Scientist: The binder covers a largely hydrophobic helix and the loop leading into it, on a DUF2383 domain-containing protein from Gammaproteobacteria.
The target is: MMQEQHMLMDERLVALNTVLGHCRELAELYGGDRMAVDAQSKALFDDCARAHDRFADELATEIRRQGDLPAEEDPERLGVERLVADVKSFFSPRREASLAETFAEIESRLDQALGAARAQVDAPMDQLLAQHQAAVRRHLDALKQIGDEQGAND
The starting binder is: SSELFEEIEEIVLEILDETFKLVKSYKKKMRELKRSGASKEEMEEVRREFREKYEELVDLIYSYMDMLQ

Predicted starting complex, target first:
Amino acid sequence: MMQEQHMLMDERLVALNTVLGHCRELAELYGGDRMAVDAQSKALFDDCARAHDRFADELATEIRRQGDLPAEEDPERLGVERLVADVKSFFSPRREASLAETFAEIESRLDQALGAARAQVDAPMDQLLAQHQAAVRRHLDALKQIGDEQGAND
Amino acid sequence: SSELFEEIEEIVLEILDETFKLVKSYKKKMRELKRSGASKEEMEEVRREFREKYEELVDLIYSYMDMLQ
């Protein structure tokens, strides 16, 4: 009864925090400090990291403006994710393509999470989410090109 | 040599697995401390101990990787 109501979370807020979590994860993974990739791929990954980081800040700000609390960051988990990207790139024989495949998988989950969140929100928030969803789709296109180029160069 | 590369890769992956376990154990302990009402100072000490161990494992991973460069 009251305990059940207290444990229920706003479906809208859950969807928004899911989006926020994926963006923070991607920003850390793309932003690996010692990633062993060529300069062109590194530049793309850094651009993607910045895009997700800026959007995460904007989304968290908008969640607060609406009177809600955005989910807290998990810096210990994010640090491990950054380490994983460094190790994976170092030991992968097709490091750029392997990383691009991994990032694309997470970007695709973010695209799905953005779609689900957009179903829960009004026009001002929907527009913010739609703009980032378009960015996610551009990231996916760029990541696919890395995979295609590595295959052709082999 | 490819034998050295594979050996170092295996060692790095084992250390990475230990790092995952350390983080999981740390988060479990922090949840328990919060539930039990542990002091701010006690929680910060656990956090410091975790950070020291975490940084040692990370340094070890990169040291092994540097052997291949």

What holds them together?

Colleague: All structures and binding outcomes here are model predictions, not assay measurements. The binder's two helices lie against target V80, L83, V84, V87, F90 and F91, with charged target residues R34, D74, E76 and D86 around the rim.

Scientist: What does the binder mutation M30K do, in helix 1?

Colleague: Predicted binding is essentially unchanged. Neither side chain holds a steady target contact, and the starting design remains the incumbent, our best so far.

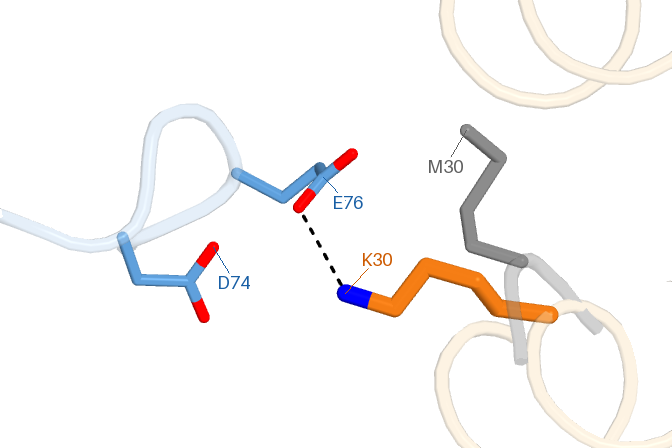
M30K near target D74 and E76, with the old side chain gray, the new one orange and target residues blue. Here and below, any dashes link polar atoms that lie close in one sampled model; the text follows the consensus of the predictions, so the two can differ.

Scientist: And E9K, V12E, Y26E and Y62S together?

Colleague: They are predicted to impair binding severely, leaving no reliable placement. V12E puts a charge where valine met target V87 and F91, while Y62S removes a ring that touched R34 and L83 and hydrogen-bonded to D86. Either could be costly.

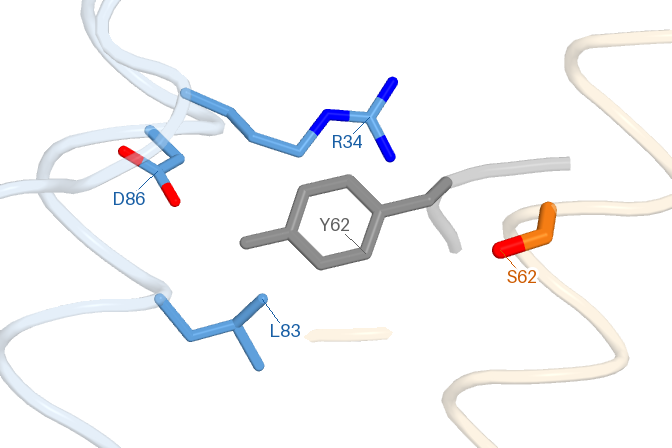
Y62S, overlaid on the earlier pose, with target R34, L83 and D86.

Scientist: What about E9R, S25D, M30K and R47Y?

Colleague: This mutant is predicted to improve binding and becomes the incumbent. Binder R9 rests against target F91 as glutamate did, D25 makes no steady contact, and K30 and Y47 now graze target E76. Arginine can suit an aromatic face, but no mutation can be credited individually.

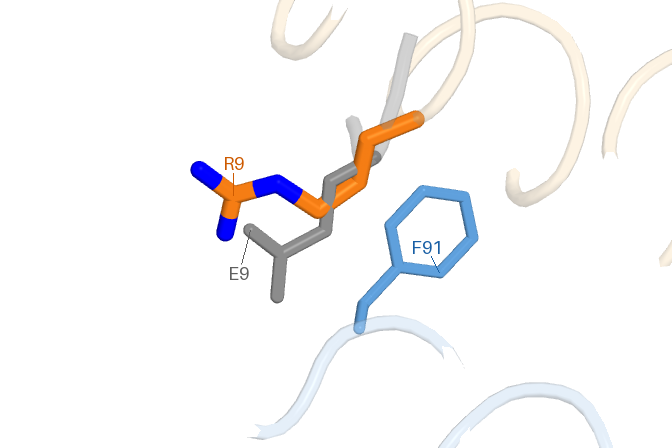
E9R beside target F91.

Scientist: How does K53R fare, in helix 2?

Colleague: It makes no clear difference to predicted binding, so the incumbent stays. The charge is conserved, and neither residue engages the target.

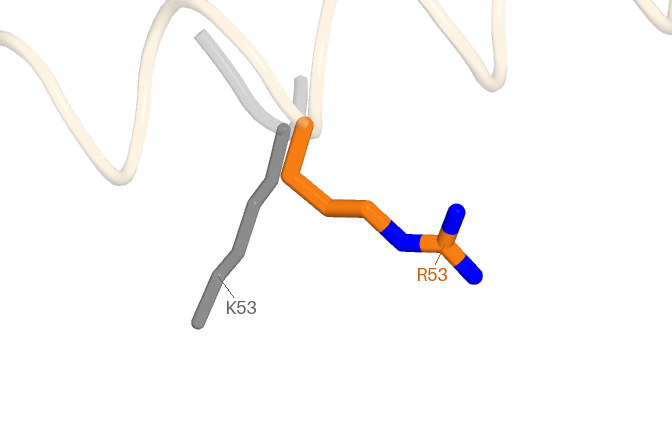
K53R, with no target residue close enough to draw.

Scientist: And Y54K, on the same helix?

Colleague: That is predicted to impair binding. The tyrosine hydrogen-bonds to the backbone of target G79, whereas lysine only brushes E76 and V80. A rigid ring probably positions a hydrogen-bonding group better than a flexible chain does.

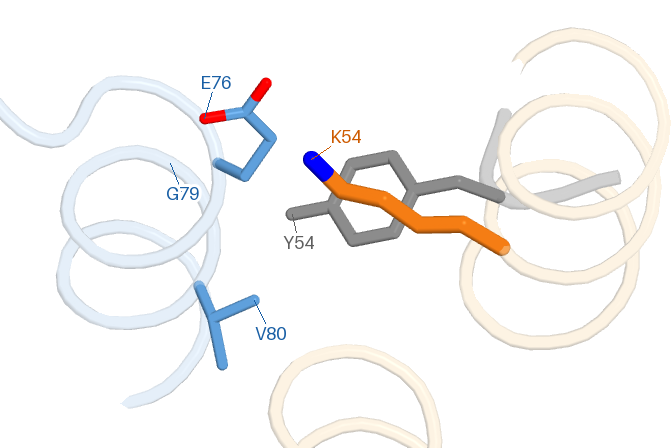
Y54K with target E76, G79 and V80.

Scientist: Suppose we combine V12L, L16N, V23A and Y62W.

Colleague: Binding is predicted to be greatly impaired, and the pose becomes uncertain. Asparagine brings polarity where leucine met target L83, V84 and V87, alanine offers V80 less surface, and tryptophan lacks the hydroxyl for D86. Their separate costs are unknown.

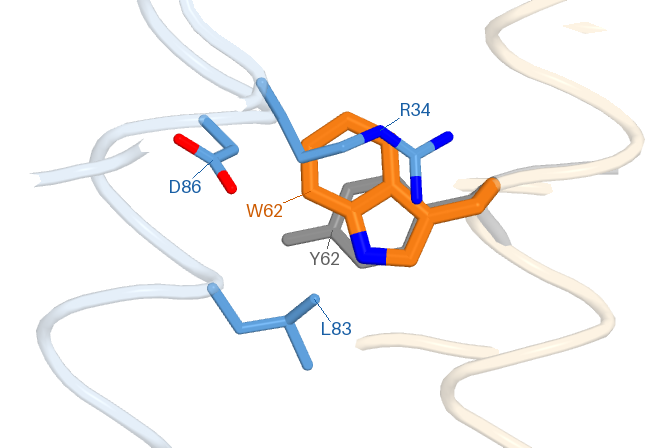
Y62W, overlaid on the earlier pose, with target R34, L83 and D86.

Scientist: What happens with Y47H, Y62S, M65R and D66E?

Colleague: These are predicted to impair binding badly, with no dependable pose. Besides removing the Y62 ring, the mutant puts a charge where binder M65 nestled against target V87, F90 and F91, plausibly a poor place for one.

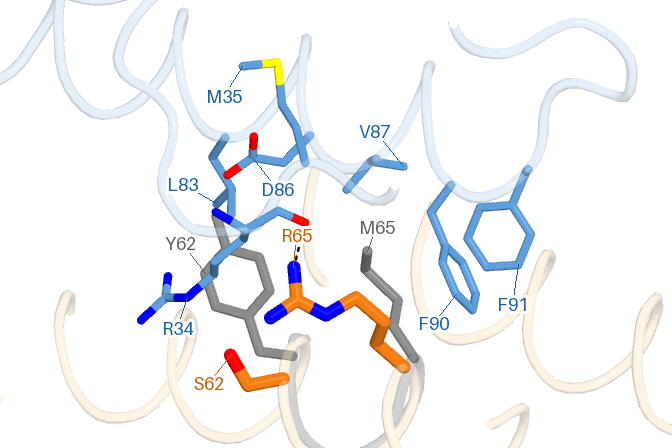
M65R and Y62S with target R34, L83, D86, V87, F90 and F91.

Scientist: What about T19V, in helix 1?

Colleague: It is predicted to improve binding, giving a new incumbent. Valine swaps threonine's hydroxyl for a methyl, which may suit the hydrophobic surroundings, though it touches target L83 only lightly. The gain could be indirect: binder V23 now meets L78, Y26 hydrogen-bonds to E76, and K30 forms a salt bridge with E76. Some contacts disappear, including binder K27's bridge to D74.

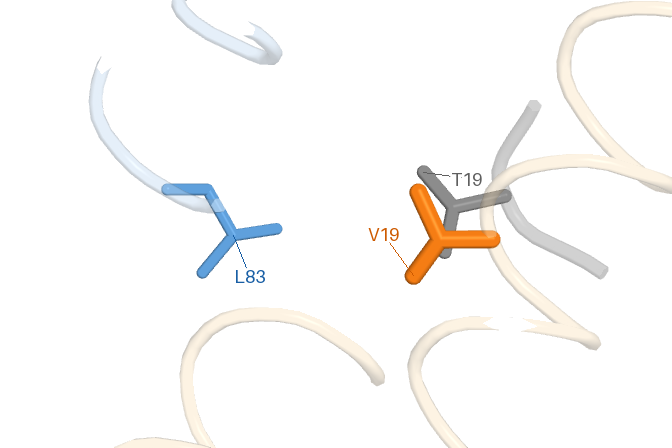
T19V beside target L83.

Scientist: And L4E, F5R, E10R and R51N?

Colleague: The combination is predicted to impair binding. Binder R5 still meets target F91, and positions 4 and 10 make no steady contact. In the incumbent, binder R51 lies against L78 and hydrogen-bonds to the R77 backbone. The shorter asparagine does neither, and Y26's hydrogen bond also goes, so a looser hold on the loop may be responsible.

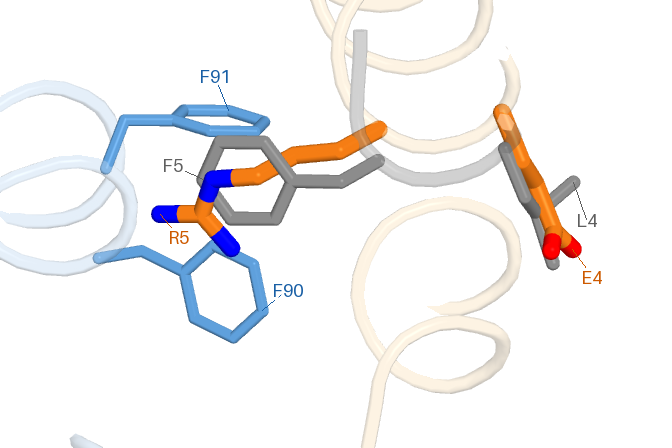
F5R and L4E with target F90 and F91.

Scientist: How do I8M, L16F, D59N and Y62H fare?

Colleague: They are predicted to impair binding sharply. Binder F16 reaches target L83 and V84, but neutral N59 loses aspartate's salt bridge to R34, and H62 keeps R34 while losing L83 and D86. Binder D66 picks up a bridge to R34, apparently without compensating.

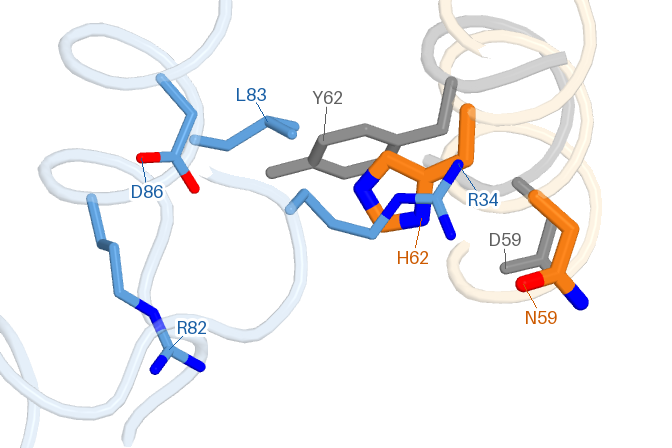
Y62H and D59N with target R34, R82, L83 and D86.

Scientist: Take V12L, F20L, K30W and R51E.

Colleague: Predicted binding is heavily impaired, with no trustworthy placement. The leucines reshape the surface meeting target V80, V84, V87 and F91, tryptophan cannot form a salt bridge with E76, and glutamate cannot donate arginine's hydrogen bond. Any of these might contribute.

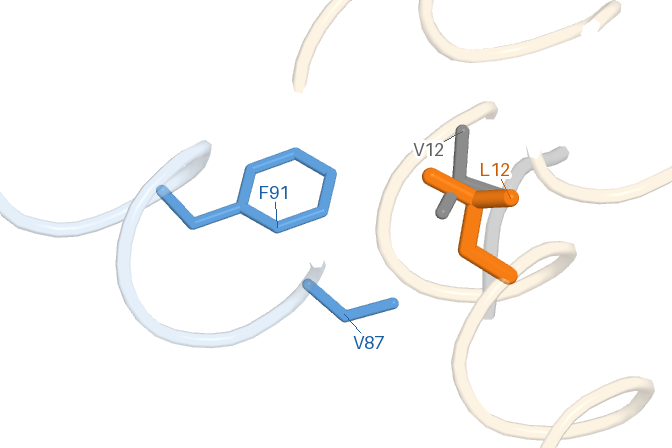
V12L with target V87 and F91.

Scientist: What does M43L do, in helix 2?

Colleague: It is predicted to impair binding. Neither residue has a steady target contact, so the contacts don't explain why.

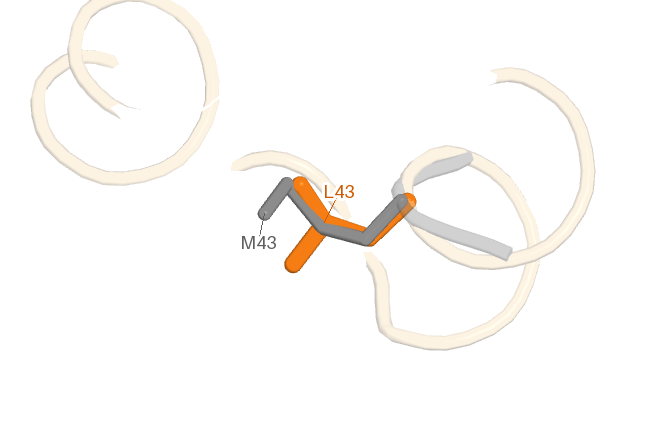
M43L, with no target residue in drawing range.

Scientist: And L16Y, K30N, R51V and Y62H?

Colleague: Here binding is predicted to be severely impaired, and the model cannot settle on a pose. The mutant removes side chains that bond to target E76, R77 and D86, and sets a bulkier, more polar residue by L83. The damage may be cumulative.

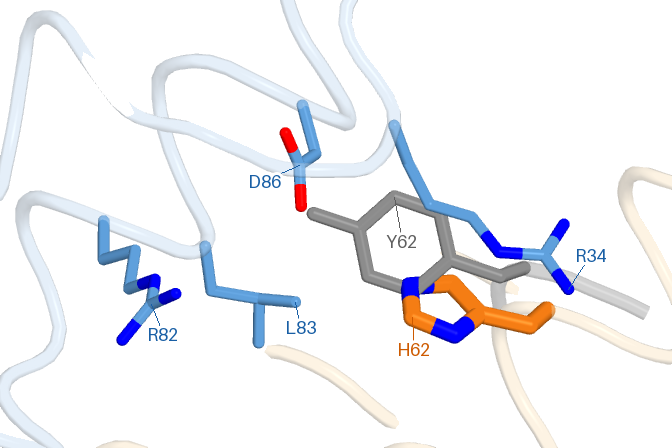
Y62H with target R34, R82, L83 and D86.

Scientist: What about Q69L, at the binder's C-terminus?

Colleague: That mutation is predicted to impair binding greatly. Both glutamine and leucine lie against target F90, so the contacts leave this unexplained. A hydrophobic residue beside an aromatic ring is no guaranteed gain.

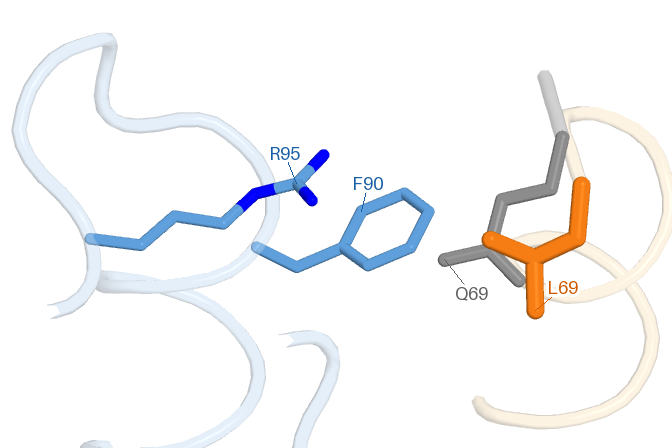
Q69L with target F90 and R95.

Scientist: Consider F20R, Y26R, Y47S and Q69M.

Colleague: Together they are predicted to impair binding. Binder R26 forms a salt bridge with target E76, but K30 loses its own, and S47 no longer reaches that residue. M69 keeps F90, while R20 only skims V80 and V84, which probably prefer phenylalanine's nonpolar ring.

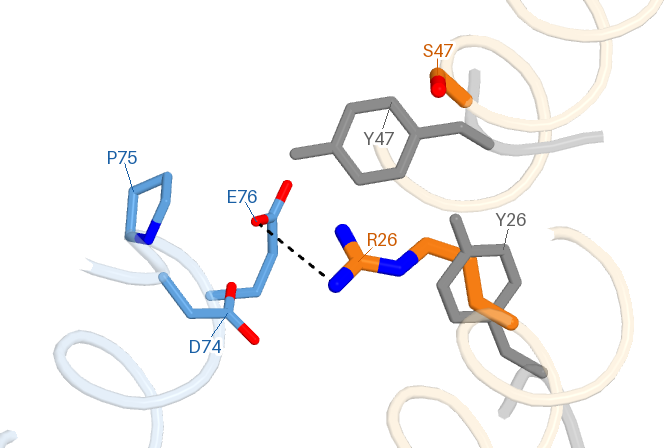
Y26R and Y47S with target D74, P75 and E76.

Scientist: And Y54K, now that the incumbent carries T19V?

Colleague: In this background it is predicted to impair binding severely. The tyrosine here lies against target L78 and V80 and hydrogen-bonds to the L78 backbone. Lysine merely grazes E76, and binder Y26 and K30 lose their bonds to E76. The ring seems to support the wider grip on the loop.

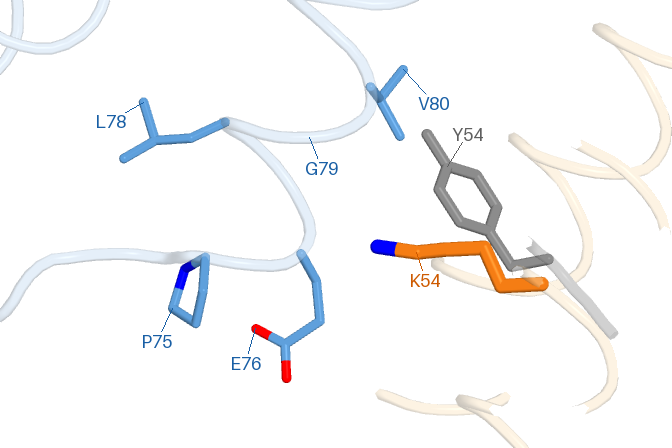
Y54K with target P75, E76, L78, G79 and V80.

Scientist: What of S36A, in helix 1?

Colleague: Predicted binding stays about level, and the incumbent stands. Neither side chain has a steady contact with the target.

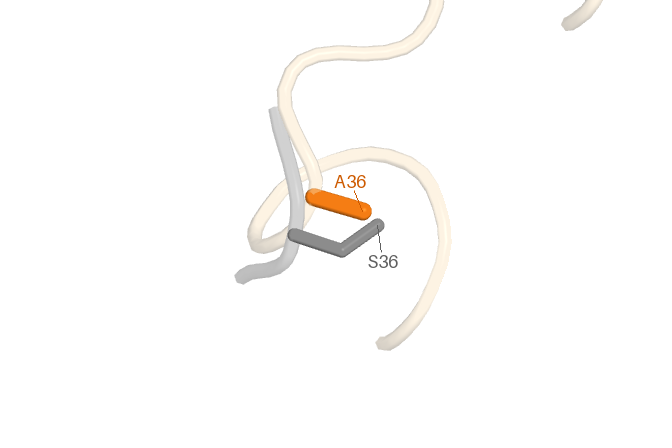
S36A, with no target residue near enough to show.

Scientist: Which design comes out best?

Colleague: The one carrying E9R, T19V, S25D, M30K and R47Y. It is predicted to bind far better than the start, with a confidently modelled interface.
Its sequence is: SSELFEEIREIVLEILDEVFKLVKDYKKKKRELKRSGASKEEMEEVYREFREKYEELVDLIYSYMDMLQ

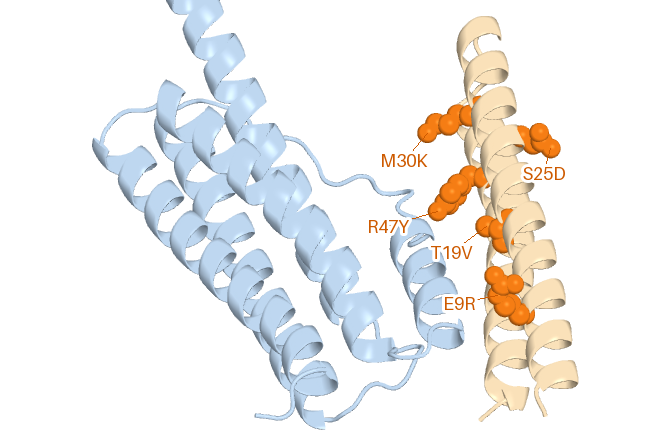
The final complex, with the target pale blue, the binder pale orange and the changed side chains as orange spheres.

Scientist: So what does this target want from a binder?

Colleague: The predictions favor nonpolar side chains along its helix: binder F5, V12, L16, F20, V58, I61, M65 and L68, covering the stretch from target V80 to F91. At the loop they favor binder Y54, whose ring meets L78 and V80 while its hydroxyl reaches the backbone, with R51 bonding to the R77 backbone and Y26 and K30 pairing with E76. On the rim, binder Y62 spans R34, L83 and D86, and acidic D59 complements R34.

Single mutations support valine over threonine at binder position 19, and argue against lysine at 54 and leucine at 43 or 69. Combined mutations suggest, less firmly, avoiding charged or polar residues at 12, 16, 20 and 65, and leaving Y62 in place, since every mutant that replaces it is predicted to bind far worse.